Trial notes on a two-helix minibinder for CD209 antigen-like protein E

The target here is CD209 antigen-like protein E, a member of the C-type lectin-like family, and the site poses a mixed chemical problem. One part is greasy, built from target residues such as Phe3, Phe6, Leu10 and Phe57. Close beside it lie charged and polar groups: Asp2, Arg16, Glu53, His59, Lys64 and Lys91. A binder has to cover the first kind of surface without leaving the second kind unanswered.

Target sequence: CDFFLFLELLCPTHWRYFKTKCYFVSTVKKNWTESRRACISEGADLVIINNHEEQSFVHGMLHKDQNAWIGLTDSLTEGVWMWVDKTPVTKSYWLPGQPNNYRGQDCGEMVQTDSGGKWNDDGCFSQQLWICEK

The binder is a 64-residue minibinder that lays two helices against this site. In the starting model, helix 1 brings Ile9, Met13, Leu16, Gln20, Tyr23 and Leu27 to the target, and helix 2 brings Arg40, Phe43, Tyr46, Met47 and Phe57.

Starting design: SPSPSRASIREGMRKLDEAQDDYVAALEANGEDGSSDANREAFREYMRKVDRVVAEFIAEQLAQ

Modelled complex:
């Protein structure tokens, strides 16, 4: 039992530990769907953010000029933003005025502001870094 | 190579929990509208503590 708990503390190389989970930021860019597939191939999925601590940690993993896909989309039910586990958004961190409009399949990304990370909607075919959690 | 002891594992987990508590406390002190720089500094301090815990754990295993 203790060995299994400790193995969870030792995230794979390039993954970062926080609150019993491991997080990964890519070094290459992909569209949202391919980014999600890359996370799934590692036994993970795109990151879900439910509170300020998670938002702050995920933002902290990115450099000041980096944006990244998170596990957020309105493509499953048009105009309804949901996480990749199909739960609705509760606490949100959208840029002011966002989400404002969609153009087909819209997906959520973490972007940088002077007051921290915020969410922006972008076309799901755009190439971005991405963040996995497992 | 010998396996890590249960005592070493529990101490590593305790230090990780402490690092997490310190990070959360720093975020609370910064507030939800805290500056990006303050929150990034809190994140970097957390990562330094985690890196230290992992490095100490590995060093203990190599000292066998």
């Amino acid at each position: 039992c203790d060995f299994f708990l400790f193995l969870e503390l030792l995230c794979p190389t390039h993954w970062r530990y926080f609150k019993t989970k491991c997080y990964f930021v890519s070094t290459v860019k992909k569209n949202w769907t391919e980014s999600r597939r890359a996370c799934i191939s590692e036994g993970a999925d795109l990151v879900i953010i439910n509170n300020h601590e998670e938002q702050s940690f995920v933002h902290g993993m990115l450099h000041k000029d980096q944006n990244a896909w998170i596990g957020l989309t309105d493509s499953l039910t048009e105009g309804v933003w949901m996480w990749v586990d199909k739960t609705p958004v509760t606490k949100s961190y959208w840029l002011p005025g966002q989400p404002n409009n969609y153009r087909g399949q819209d997906c959520g990304e973490m972007v940088q502001t002077d007051s921290g990370g915020k969410w922006n909607d972008d076309g799901c075919f755009s190439q971005q870094l991405w963040i996995c959690e497992k | 190579s010998p396996s890590p002891s249960r005592a070493s594992i529990r101490e590593g987990m305790r230090k990780l929990d402490e690092a997490q508590d310190d990070y959360v406390a720093a975020l609370e002190a910064n507030g939800e509208d805290g500056s990006s720089d303050a929150n990034r500094e809190a994140f970097r301090e957390y990562m330094r503590k985690v890196d230290r815990v992992v490095a100490e754990f590995i060093a203990e295993q190599l000292a066998q």

Every structure and every change in binding described here is computed by a prediction model, not measured at the bench, so whether any of these designs really binds is unknown.

Trial 1 makes the substitution Y23D in the starting design, and computed binding goes down sharply. Tyr23 sits in helix 1, where its ring lies against the target's Phe18 and Phe57 and its side chain hydrogen-bonds to the backbone of Phe57. With Asp23 the model no longer settles on a reliable placement, so the new contacts cannot be read. A small, charged side chain probably cannot replace an aromatic ring between two target phenylalanines. The starting design remains the best design so far.

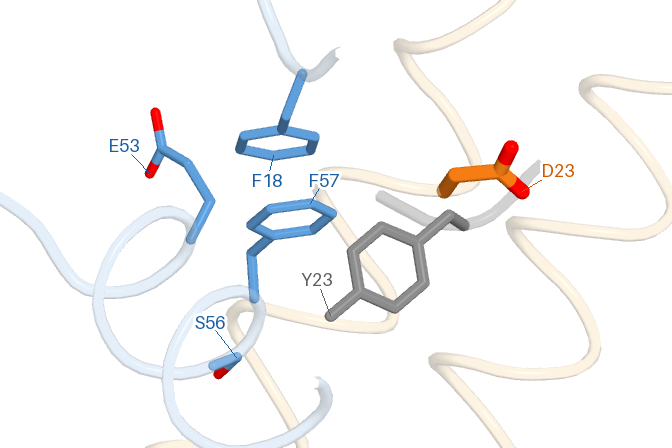
Close-up of Y23D, with the old side chain in gray, the new one in orange and the target's Phe18, Glu53, Ser56 and Phe57 in blue. Throughout, dashed lines are the polar contacts of just the one model drawn; the discussion ignores those that don't recur across predictions.

Trial 2 makes the substitution M47N in the same design, and computed binding goes up. Met47, in helix 2, rests on the target's Arg16 and Phe57. Asn47 gives up Phe57 but stays against Arg16 and adds a hydrogen bond to it. Elsewhere, binder Gln20 gains contact with Phe18, while Arg10 loses its salt bridge with Asp2 and Leu16 loses Leu9. The likely reason for the gain is that a polar amide suits a charged arginine better than a greasy thioether does. M47N is carried forward as the best design so far.

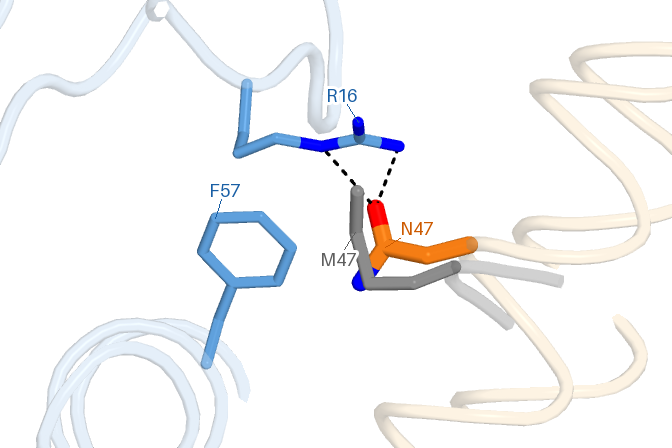
Close-up of M47N, with the target's Arg16 and Phe57.

Trial 3 makes the substitution F43M, and computed binding goes down. Phe43 sits in helix 2 against the target's Phe57, Gly60 and Met61, and Met43 still touches all three. What is lost lies partly elsewhere: binder Asp37 no longer forms its salt bridge with Lys64, although Pro4 and Met13 pick up Phe3 and Phe6. Methionine may simply be a poorer partner for Phe57 than a flat aromatic ring, but the contacts do not settle it. The best design so far keeps Phe43.

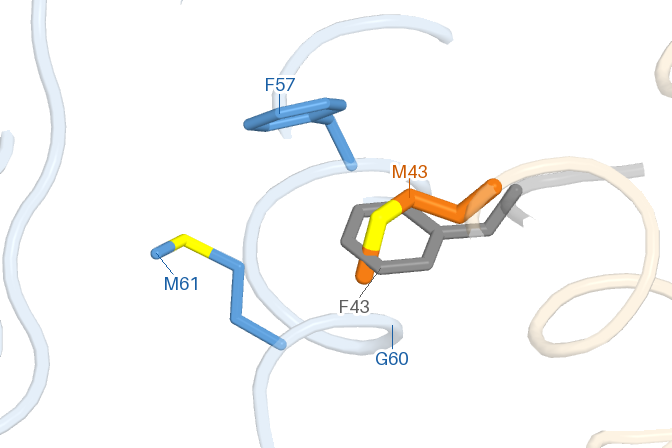
Close-up of F43M, with the target's Phe57, Gly60 and Met61.

Trial 4 makes the substitution I58V, and computed binding stays level. Ile58 lies late in helix 2 and only grazes the target's Phe3; Val58 makes a fuller contact with it. The two side chains are both greasy and differ little in size, which probably explains the small effect. The substitution is not kept.

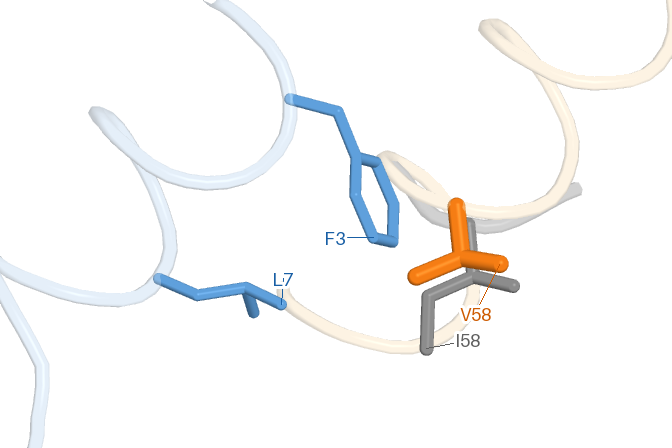
Close-up of I58V, with the target's Phe3 and Leu7.

Trial 5 makes the substitution F57H, and computed binding hardly moves. Binder Phe57, near the end of helix 2, packs against the target's Phe6, and His57 does the same. Ile9 gains Asp2, while Leu16 lets go of Tyr17 and Gln20 of Phe18. Histidine is also a flat aromatic ring, so it can plausibly stand in here. The best design so far is unchanged.

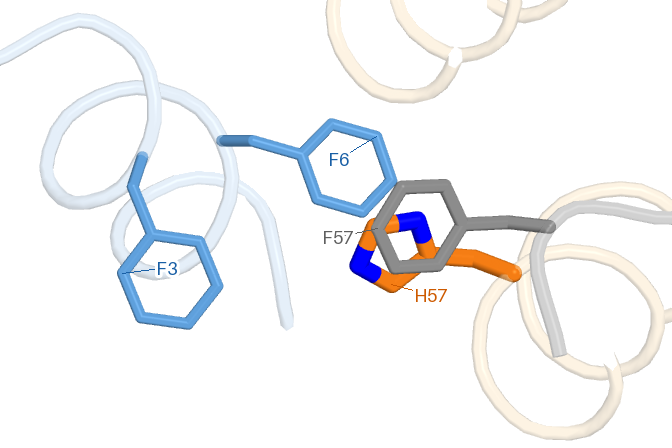
Close-up of F57H, with the target's Phe3 and Phe6.

Trial 6 makes the substitution L27F, and computed binding goes down sharply. Leu27, in helix 1, nestles against the target's Glu53 and Ser56. Phe27 keeps Ser56, trades Glu53 for His59, and the whole binder shifts. In the new pose Tyr23 loses both Phe18 and its hydrogen bond to the backbone of Phe57, and the backbone pairing between binder Ser36 and target Asp114 is gone. New contacts from Pro4, Arg6 and Ile9 do not make up for this. The larger ring probably does not fit in the space leucine fills. The best design so far keeps Leu27.

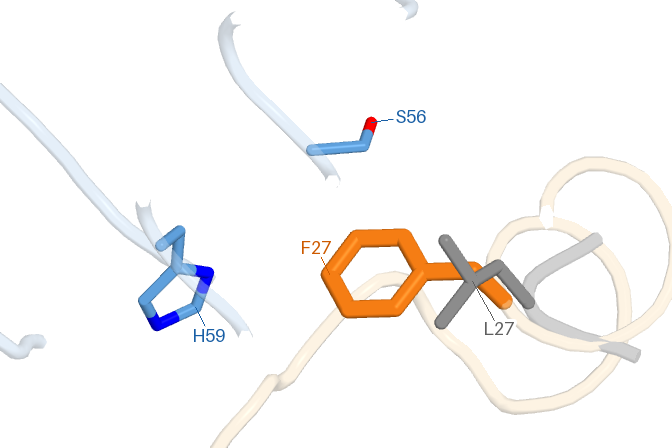
Close-up of L27F, with the old binder laid onto the new pose and the target's Ser56 and His59.

Trial 7 makes the substitution I58Y, and computed binding is about the same. Ile58 grazes Phe3; Tyr58 instead brushes lightly against the target's Leu10. Pro4 and Ile9 gain contact with Phe3, while Asp37 loses its salt bridge with Lys64. The added ring finds no firm partner, which fits the flat result. Ile58 stays.

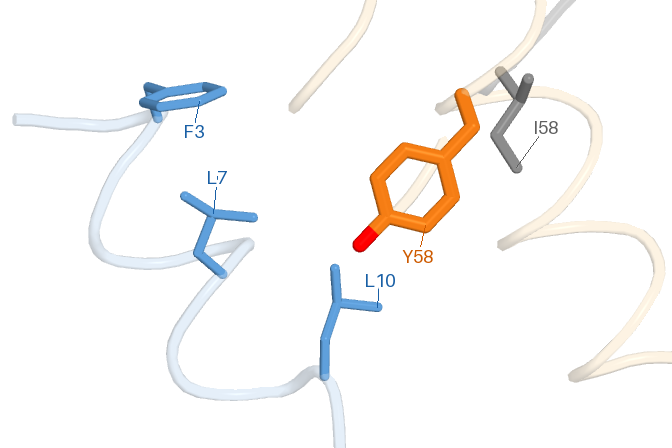
Close-up of I58Y, with the target's Phe3, Leu7 and Leu10.

Trial 8 makes the substitution D51I, and computed binding drops. Asp51, in helix 2, forms a salt bridge with the target's Arg16. Ile51 has no lasting contact with the target, and nearby Asn47 no longer packs against Arg16; the salt bridge between Asp37 and Lys64 is lost as well. A greasy side chain cannot answer the arginine's positive charge, which is the likeliest cause. The best design so far keeps Asp51.

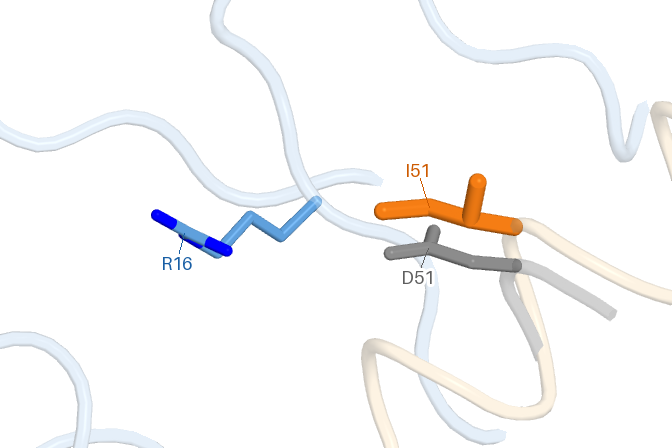
Close-up of D51I, with the target's Arg16.

Trial 9 makes the substitution S3D, and computed binding shows no real change. Ser3 lies in the loose segment ahead of helix 1 and only skims the target's Asp2. Asp3 has no lasting contact at all, perhaps because two negative charges do not attract. Little was held here, so little is lost, and Ser3 remains.

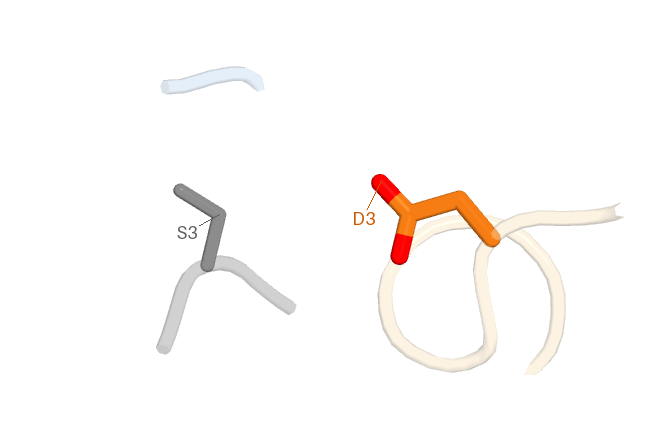
Close-up of S3D, with the old binder laid onto the new pose; no target residue is close enough to be drawn.

Trial 10 makes the substitution P4N, and computed binding again holds steady. In the best design so far, Pro4 sits in the same leading loop without a lasting target contact, and Asn4 has none either. Gln20 loses Phe18, with no visible cost. A side chain that meets nothing has little to change, and Pro4 stays.

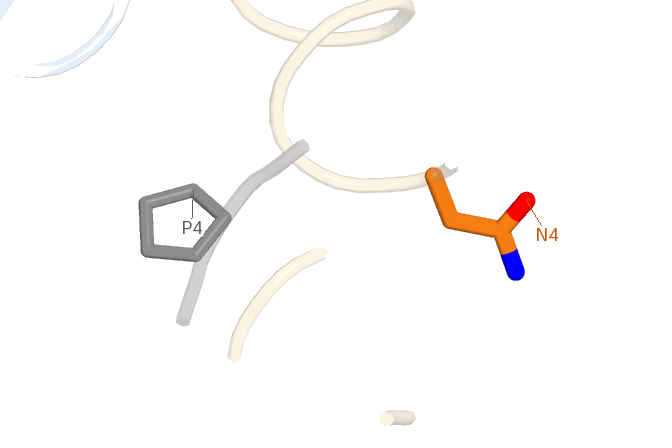
Close-up of P4N, with the old binder laid onto the new pose; no target residue is close enough to be drawn.

Trial 11 makes the substitution N39Q, and computed binding goes up. Asn39, early in helix 2, barely reaches the target's Ser56. Gln39 hydrogen-bonds to Ser56 and to the backbone of Ser115, and it lies against His59. Pro4 and Met13 also gain Phe3 and Phe6, while Arg40 gives up its hydrogen bond to His59. Glutamine carries the same amide on a longer arm, and that reach probably makes the difference. N39Q joins M47N in the best design so far.

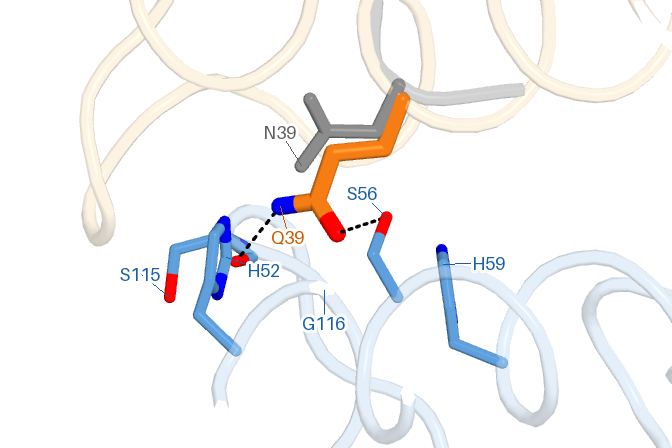
Close-up of N39Q, with the target's His52, Ser56, His59, Ser115 and Gly116.

Trial 12 makes the substitution S3M, and computed binding is essentially unchanged. Ser3 now just brushes the target's Cys1, whereas Met3 packs against Phe3. Met13, however, loses its contact with Phe6. The new greasy contact may be offset by the lost one. Ser3 is retained.

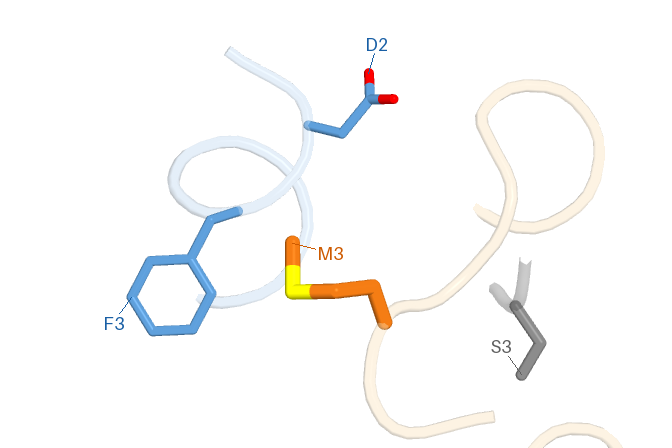
Close-up of S3M, with the old binder laid onto the new pose and the target's Asp2 and Phe3.

Trial 13 makes the substitution S1L, and computed binding stays where it was. Ser1 is the first residue of the binder and has no lasting contact; Leu1 has none either. Greasiness alone seems to bring nothing when the side chain does not settle on the target. Ser1 remains.

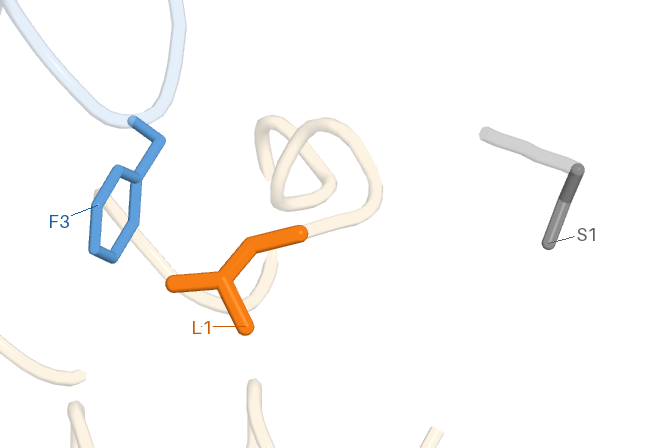
Close-up of S1L, with the old binder laid onto the new pose and the target's Phe3.

Trial 14 makes the substitution L27G, and computed binding goes down sharply. Leu27 packs against the target's Glu53 and Ser56, and Gly27 touches neither. Met13 loses Phe6 and Leu16 loses Leu10; a new salt bridge from Arg6 to Asp2 and a hydrogen bond from Tyr23 to Ser56 do not compensate. Glycine has no side chain to fill the space, which is probably the main fault. Leu27 stays in the best design so far.

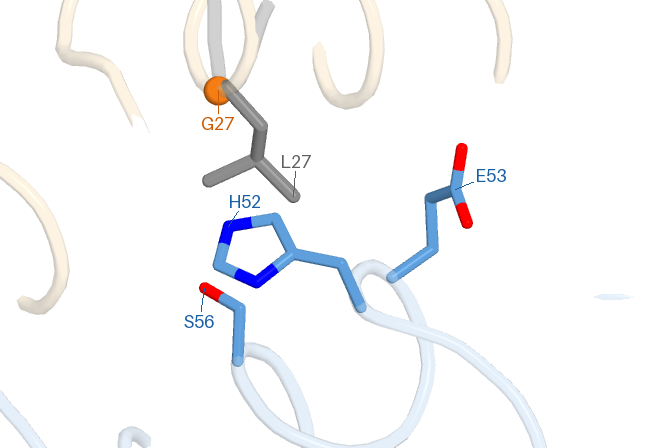
Close-up of L27G, with the target's His52, Glu53 and Ser56.

Trial 15 makes the substitution Q20I, and computed binding is nearly identical. Gln20, in helix 1, packs against the target's Lys19 and hydrogen-bonds to its backbone. Ile20 keeps the packing but cannot make the hydrogen bond. That bond therefore seems to contribute little to the prediction. Gln20 is kept.

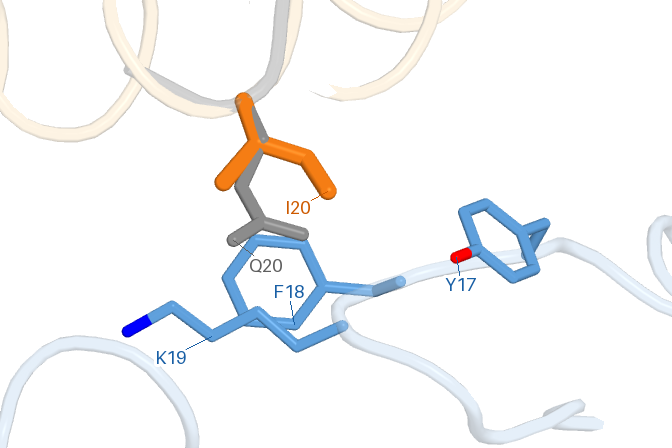
Close-up of Q20I, with the target's Tyr17, Phe18 and Lys19.

Trial 16 makes the substitution V54W, and computed binding does not shift noticeably. Val54, in the later half of helix 2, packs against the target's Leu10. Trp54 spreads over Phe6 and Leu9 as well, but Pro4 loses Asp2 and Gln61 loses Phe3. The larger greasy surface may be paid for by those losses. Val54 stays.

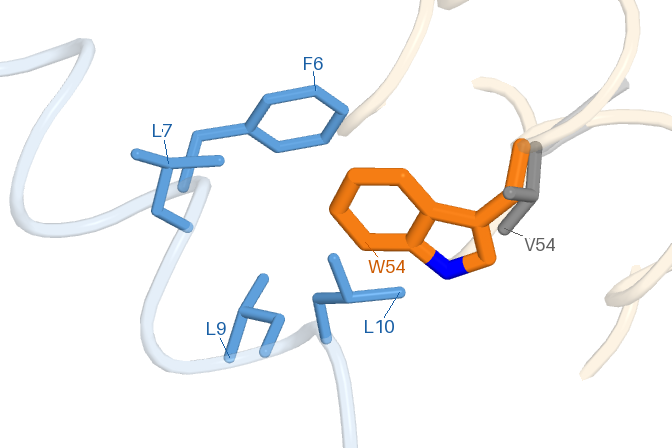
Close-up of V54W, with the target's Phe6, Leu7, Leu9 and Leu10.

Trial 17 makes the substitution P4G, and computed binding is once more about level. In the best design so far Pro4 rests on the target's Asp2 and Phe3; Gly4, lacking a side chain, holds neither, and Leu16 lets go of Leu10. These contacts at the edge appear to carry little weight. Pro4 stays.

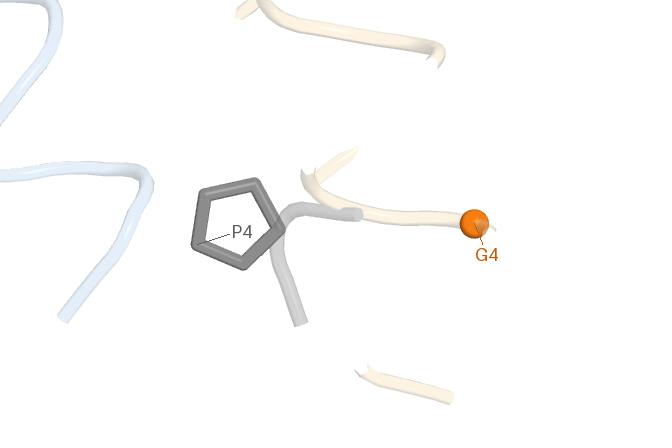
Close-up of P4G, with the old binder laid onto the new pose; no target residue is close enough to be drawn.

The overall best is therefore the starting design with M47N and N39Q, and its computed binding stands far above that of the start.

Final design: SPSPSRASIREGMRKLDEAQDDYVAALEANGEDGSSDAQREAFREYNRKVDRVVAEFIAEQLAQ

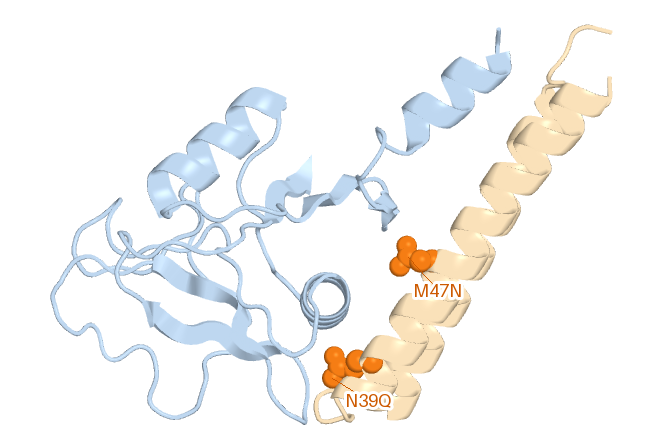
The whole final complex, with the target in pale blue, the binder in pale orange and the side chains that differ from the start as orange spheres.

For this target, the predictions favor a binder whose two helices meet a greasy center and answer the polar groups around it. Position 23 wants an aromatic side chain against Phe18 and Phe57; the acid tried there fails badly. Position 27 wants a leucine-sized greasy group beside Glu53 and Ser56, since both a larger ring and no side chain at all cost a great deal. Position 43 favors phenylalanine over methionine, though the contacts explain this only in part.

Around Arg16, the predictions favor polar or acidic partners: asparagine at 47 and aspartate at 51. At 39, a glutamine long enough to reach Ser56 and Ser115 is preferred to the shorter asparagine. Positions 1, 3, 4, 20, 54, 57 and 58 tolerate the changes tried, so extra greasy bulk at 54 or 58 is not expected to help by itself. The things to avoid are a charge in the aromatic pocket, a misfit at 27 and a greasy side chain in place of the acid that faces Arg16.